# Nanobody design against a bacterial RatA family toxin

A phenylalanine on a helix is the only aromatic residue in this site on a bacterial type II toxin-antitoxin system RatA family toxin. Charged residues lie around it, along with strands and loops that mix aliphatic and polar side chains. The binder is a nanobody, numbered sequentially rather than by an antibody scheme. All structures and binding effects here are computed estimates, untested by experiment.

Target sequence: MQHSDSKHLPYSCRQWFTLVADIESYPAFLPGWSSARILQSDGSRLQVEQQLRLGPLDLRFHSTAQLENCTRILITSNDGPFRNMTIDWRFAPLPEDHCQVSVEITLALRAGLLKRPLEQALGHSSGQLLRLFEQRAHALYSVR

Starting nanobody: EVQLVESGGGLVQAGGSLRLSCVASGITIQYLKMAWYRQPPGNERDWVATIFIDLIKYADSVKGRFTVSRDNAKNTLYLQMNSLEPEDTATYYCWDYLRDIWGQGTLVTVSS

The predicted pose of the binder on its target:
Amino acid sequence: MQHSDSKHLPYSCRQWFTLVADIESYPAFLPGWSSARILQSDGSRLQVEQQLRLGPLDLRFHSTAQLENCTRILITSNDGPFRNMTIDWRFAPLPEDHCQVSVEITLALRAGLLKRPLEQALGHSSGQLLRLFEQRAHALYSVR
Amino acid sequence: EVQLVESGGGLVQAGGSLRLSCVASGITIQYLKMAWYRQPPGNERDWVATIFIDLIKYADSVKGRFTVSRDNAKNTLYLQMNSLEPEDTATYYCWDYLRDIWGQGTLVTVSS
């Protein structure tokens, strides 16, 4: 499964980077996230434990987020349901302190039974995911 | 070993300003969730502000008067305190959220 989306959005790339890097807040605004915890950080790399509840399924996994100063967040996992998971966030500055926000999601799953539930949760999909982040950004940043 | 060391406290007149520093060693703070707390004499620690990258939140009692910033090159967290009031008298601490590590604190006394 591979999905990509890109959008020109208000707010700075630094604001978008910060929002996406705040992984422990994901359960507050992303459907299906029941928990997210940063277990370790060495200043630019986060070790993260996350749990998804997708209908009758509870899926726990670990991931690594590599943070590149307001330009990129690369999230990878080969744990739990994922044979290979890559989520590649990129932030490119635009005029007027706006940002081009891009996300590319690549999933290889350990079991085919997981494909449809995960595609429904993620997969209406990177477009829906980016819209949820946009709604969150408006809640955080629209009043300065 | 991770250590946090606060400094910059002292005696100041009401309406004055101070800038507190929290120097971290043993860990890079750029992407850490950190906070400022304060403990008034004889009272519990009160939350002052939290910073994560560029997401900063303040307690209502200090909004508009206090500003948090970070200098990544110096691995230092700052608290700029303006328009100080006697009620701001406290020992101020910085805190690493993930490791639950506190500095030893720096005393701020605001006289009327």

Each round mutates the reference, meaning the best design so far, and is compared with it. Mutations always refer to the binder.

## Round 1: p.Lys33Arg + p.Asp54Glu + p.Arg99His

This variant is predicted to bind more strongly than the starting design and becomes the reference. In CDR1, Lys33 only grazes target Glu24, whereas Arg33 forms a salt bridge with target Asp22. In CDR2, the longer Glu54 keeps the salt bridge to target Arg14 and adds packing and a backbone hydrogen bond with target Thr18. In CDR3, His99 gives up the arginine's hydrogen bond to the backbone of target Ser41. No single mutation can take the credit.

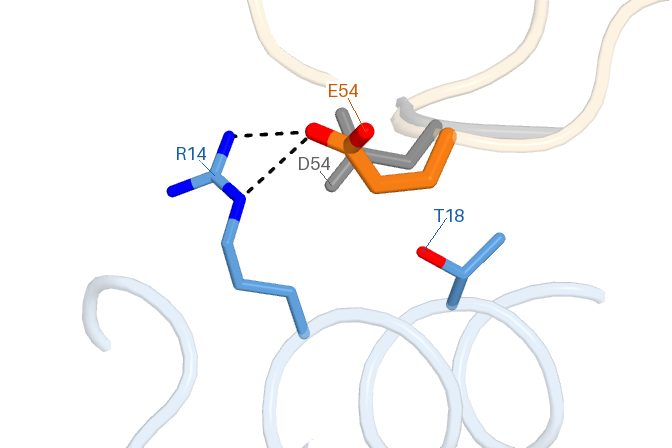
Close-up of p.Asp54Glu with target Arg14 and Thr18, showing the old side chain in gray, the new one in orange and target residues in blue. Only one of the repeated predictions is pictured each time, with dashes for its possible hydrogen bonds; the text follows the consensus of the predictions, so the two can differ.

## Round 2: p.Leu55Phe

Against the reference, p.Leu55Phe is predicted to make a far poorer binder and is dropped. Leu55 in CDR2 only brushes target Thr18 and Asp22, and the variant cannot be placed reliably. A rigid ring may not fit beside the helix, though the contacts do not establish this.

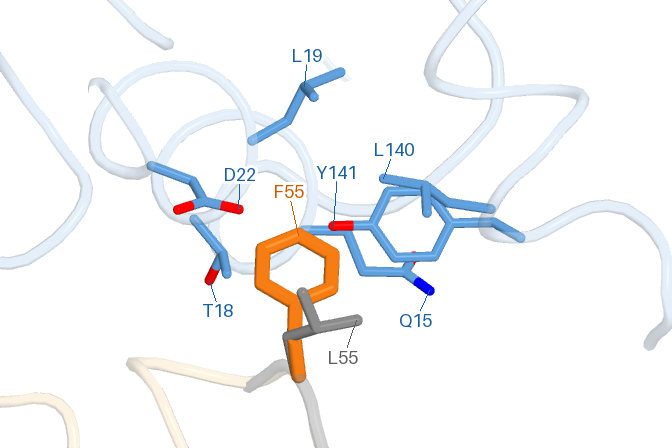
p.Leu55Phe laid onto the reference pose, near target Thr18, Leu19, Asp22 and Tyr141.

## Round 3: p.Leu98Tyr

p.Leu98Tyr counts as a loss for predicted binding, so the reference stands. Leu98 in CDR3 lies against the target strand from Ile38 to Ser41. With tyrosine, the modeled binding mode is uncertain, perhaps because the ring needs more room than the strand allows.

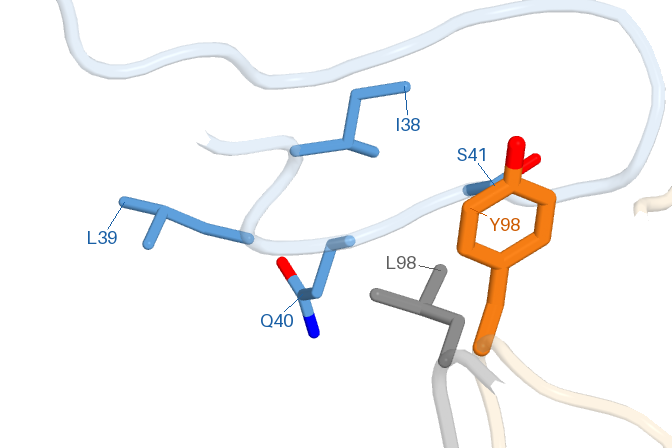
p.Leu98Tyr beside target Ile38, Leu39, Gln40 and Ser41.

## Round 4: p.Leu98Val

p.Leu98Val is expected to weaken the complex and is not kept. Valine still rests on target Ile38 and Gln40 but misses Leu39 and Ser41. The shorter side chain seems to surrender packing without adding anything in return.

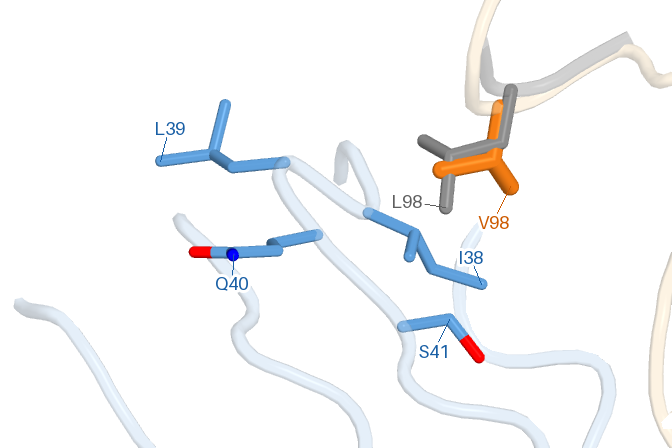
p.Leu98Val with the target strand from Ile38 to Ser41.

## Round 5: p.Tyr31Trp + p.Ile53Leu + p.Leu55Gly

This combination brings a large loss in predicted affinity and is discarded. In the reference, Tyr31 in CDR1 sits against target Phe17, Ser44 and Leu67 and hydrogen bonds to the Asn69 backbone. Ile53 in CDR2 covers target Phe17 and Thr18, with Leu55 at the margin. The variant has no dependable pose. Reshaping the packing around the target's phenylalanine is a plausible cause, as is a more flexible CDR2 from the glycine.

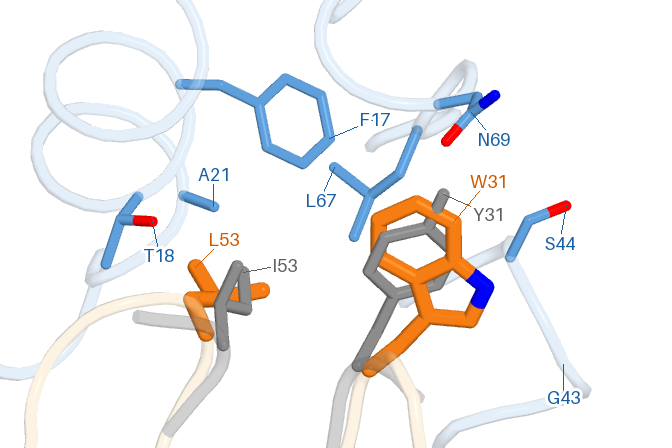
p.Tyr31Trp and p.Ile53Leu laid onto the reference pose, around target Phe17, Thr18, Leu67 and Asn69.

## Round 6: p.Gln30Glu

The p.Gln30Glu variant is predicted to bind about as well as the reference, which stays. Both side chains at this CDR1 position barely reach target Asn69, so the new charge has little to act on. Binder framework Arg70 also comes near the like-charged target Arg14, with no clear net effect.

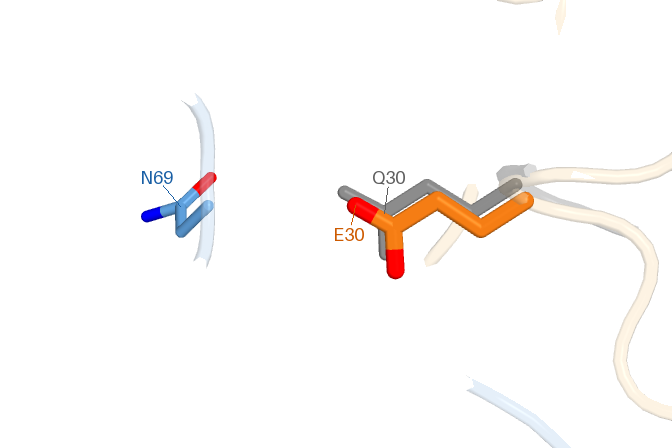
p.Gln30Glu next to target Asn69.

## Round 7: p.Tyr97Lys

Against the reference, p.Tyr97Lys is predicted to give a better binder, and it is carried forward. Tyr97 in CDR3 hardly meets target Glu24, while lysine forms a salt bridge with it. A flexible, positive side chain appears to suit this acidic spot better than a neutral ring.

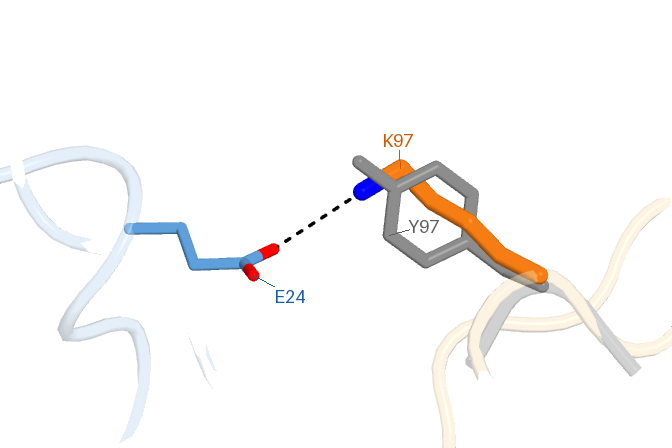
p.Tyr97Lys with target Glu24.

## Round 8: p.Leu98Ser

p.Leu98Ser is a win for predicted binding and joins the reference. Serine trades leucine's packing on target Ile38, Gln40 and Ser41 for a hydrogen bond to target Glu24.

CDR1 contacts change too. Binder Thr28 gains backbone hydrogen bonding with target Ser41 and rests against Asp42. Meanwhile, binder Tyr31 and Glu54 lose their hydrogen bonds to target Asn69 and Thr18, respectively. The small polar side chain may let the nanobody settle differently against the strand.

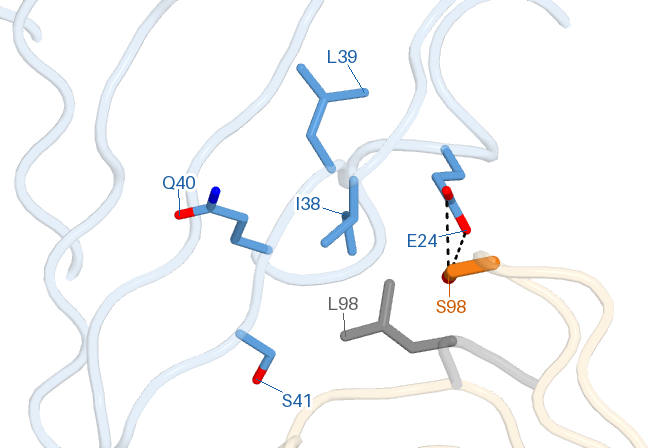
p.Leu98Ser with target Glu24 and the strand from Ile38 to Ser41.

## Round 9: p.Thr28His

p.Thr28His is expected to weaken the complex, so threonine stays. Histidine preserves the backbone bonding to target Ser41 and the packing on Asp42 and Gly43, but lacks threonine's hydrogen bond to the Gly43 backbone. Elsewhere, binder Ile27 gains contact with target Ser41 and binder His99 loses its packing on target Leu39. A short hydroxyl side chain probably fits this loop better.

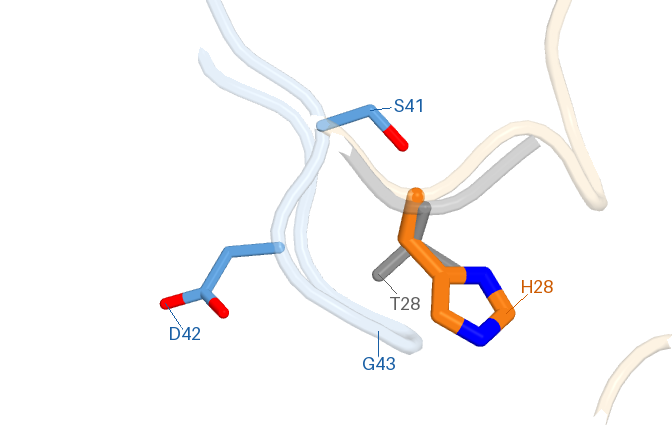
p.Thr28His beside target Ser41, Asp42 and Gly43.

## Round 10: p.Tyr31Trp + p.Arg33Asn + p.Phe52Pro

Predicted affinity falls steeply with this combination, and it is set aside. The mutations replace Tyr31 on the target's Phe17 patch, Arg33 in its salt bridge to target Asp22, and Phe52 of CDR2 on target Thr18, Ala21 and Asp22. No trustworthy pose emerges. Tryptophan adds bulk, asparagine removes a charge and proline constrains the backbone, so any could be responsible. p.Tyr31Trp also appears in round 5 but has not been tested alone.

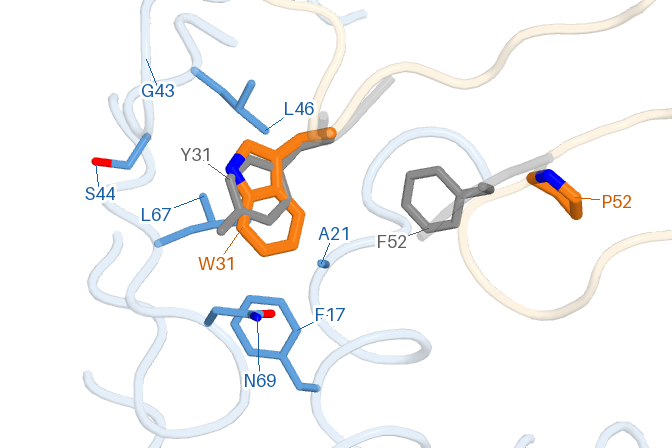
p.Tyr31Trp and p.Phe52Pro laid onto the reference pose, near target Phe17, Ala21, Leu46 and Leu67.

## Round 11: p.Ser98Thr

The p.Ser98Thr variant is predicted to be a weaker binder than the reference and is not adopted. Despite its hydroxyl, threonine leans on target Ile38 and Gln40, as valine does, instead of bonding to Glu24. Binder His99 gains packing on target Gln40, but binder Thr28 loses its hold on target Ser41 and Asp42. The extra methyl group seems to undo the arrangement that serine allows.

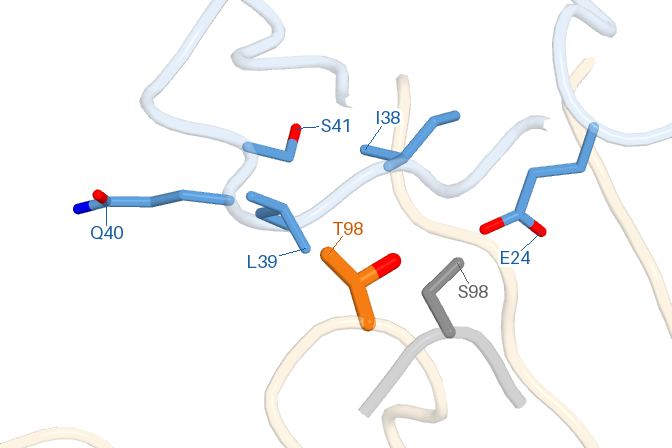
p.Ser98Thr with target Glu24, Ile38 and Gln40.

## Round 12: p.Phe52Tyr

Against the reference, p.Phe52Tyr is predicted to leave a poorer binder, and phenylalanine remains. Tyrosine adds hydrogen bonds to the backbone of target Ala21 and Asp22 but loses the packing on Ala21. Those bonds may not repay the lost nonpolar fit and the cost of stripping water from the hydroxyl.

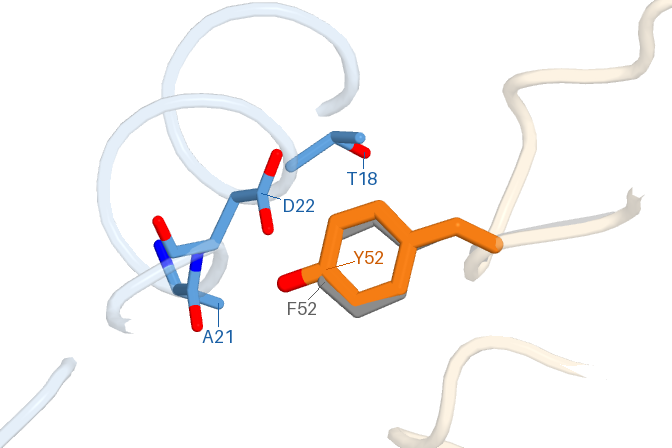
p.Phe52Tyr against target Thr18, Ala21 and Asp22.

## Round 13: p.Glu54Tyr

p.Glu54Tyr comes out ahead in predicted binding and becomes the reference. By this stage Glu54 only lies against target Arg14, without the earlier salt bridge. Tyrosine keeps that contact, extends to target Asn69 and Cys70, and hydrogen bonds to Asn69. The broad ring with its polar tip likely offers more than an unpaired charge.

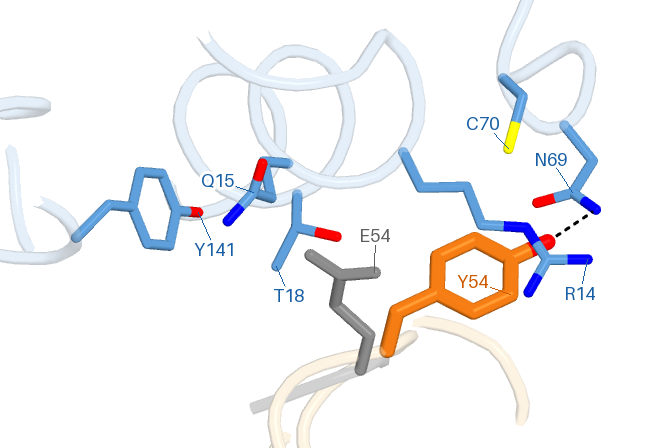
p.Glu54Tyr with target Arg14, Thr18, Asn69 and Cys70.

## Round 14: p.Ser98Gly

p.Ser98Gly is expected to weaken the complex greatly and is dropped. Glycine scarcely contacts target Glu24, losing serine's hydrogen bond there and a backbone hydrogen bond to target Arg37. Small size alone is apparently not enough, and glycine may also loosen CDR3.

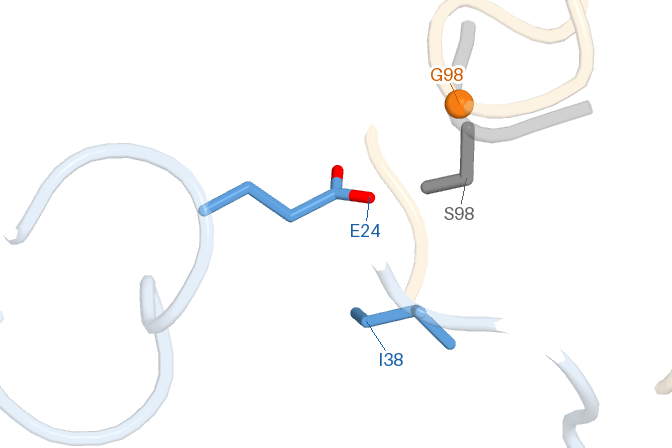
p.Ser98Gly near target Glu24 and Ile38.

## Round 15: p.His99Phe

p.His99Phe gives a gain in predicted affinity and is kept. Histidine touches target Leu39 and hydrogen bonds to its backbone. Phenylalanine forgoes that bond and spreads across target Ile38, Leu39 and Gln40. Wider nonpolar coverage of the strand seems to outweigh both the lost bond and binder Tyr31's lost contact with target Leu46.

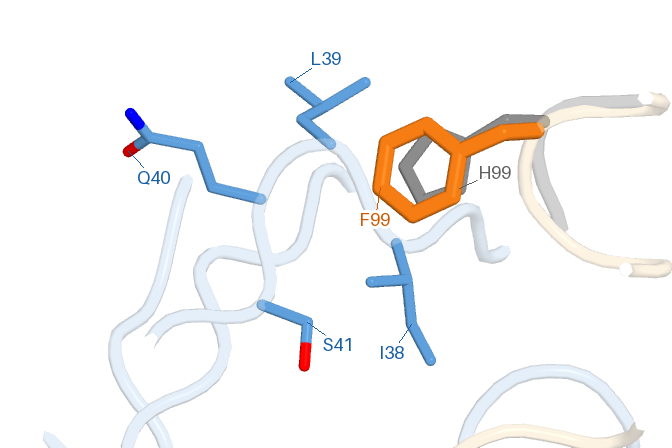
p.His99Phe along the target strand from Ile38 to Ser41.

## Round 16: p.Ser98Arg

The p.Ser98Arg variant is predicted to bind far more weakly than the reference and is rejected. Arginine forms no salt bridge with target Glu24 and loses serine's hydrogen bond to it. Instead it lies on target Ile38 and Leu39 and bonds to their backbone, while binder Phe99 loses contact with target Ile38 and Gln40. The long side chain probably competes with its neighbor for the strand.

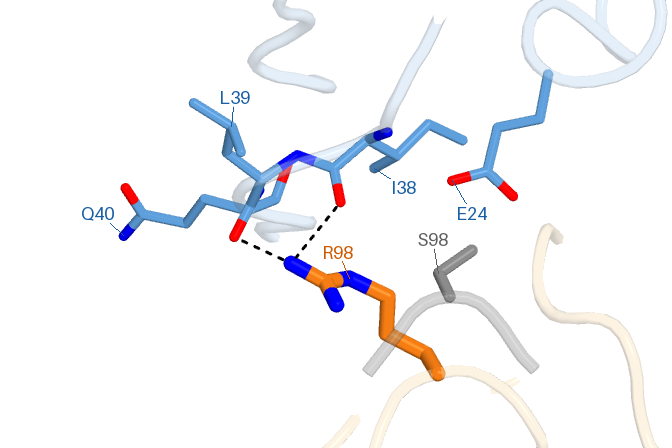
p.Ser98Arg with target Glu24, Ile38, Leu39 and Gln40.

## The resulting design

The best design is the round 15 variant, which differs from the start by p.Lys33Arg + p.Asp54Tyr + p.Tyr97Lys + p.Leu98Ser + p.Arg99Phe. It is predicted to bind far better than the starting nanobody, and its interface is modeled with confidence.

Final sequence: EVQLVESGGGLVQAGGSLRLSCVASGITIQYLRMAWYRQPPGNERDWVATIFIYLIKYADSVKGRFTVSRDNAKNTLYLQMNSLEPEDTATYYCWDKSFDIWGQGTLVTVSS

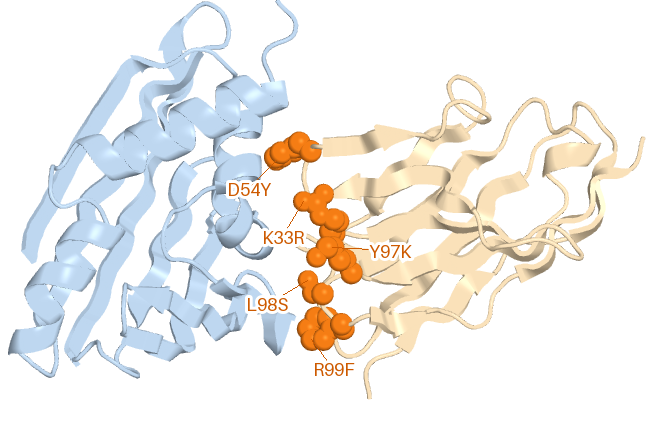
The whole final complex, with the target in pale blue, the binder in pale orange and side chains that differ from the start as orange spheres.

## What the target wants from a binder

The predictions favor aromatic and aliphatic cover around target Phe17 and its helix, supplied by binder Tyr31, Ile53 and Phe52. Binder Tyr54 extends that cover to target Arg14, Asn69 and Cys70. Along the target strand, they favor a nonpolar ring at binder position 99, with Leu32 also against the strand, and a small hydroxyl side chain at 28 where the Gly43 loop begins.

For the acidic residues, the models pair binder Arg33 with target Asp22 and binder Ser98 with target Glu24. Lysine is favored over tyrosine at 97, although its salt bridge is not evident in the final model. Position 98 is particularly selective: serine is preferred, and glycine, branched and bulky side chains all fare worse.

The predictions argue against phenylalanine at binder position 55, histidine at 28 and an added hydroxyl at 52. They also discourage changing several residues around target Phe17 at once. A new hydrogen bond is not automatically a gain when it displaces good packing.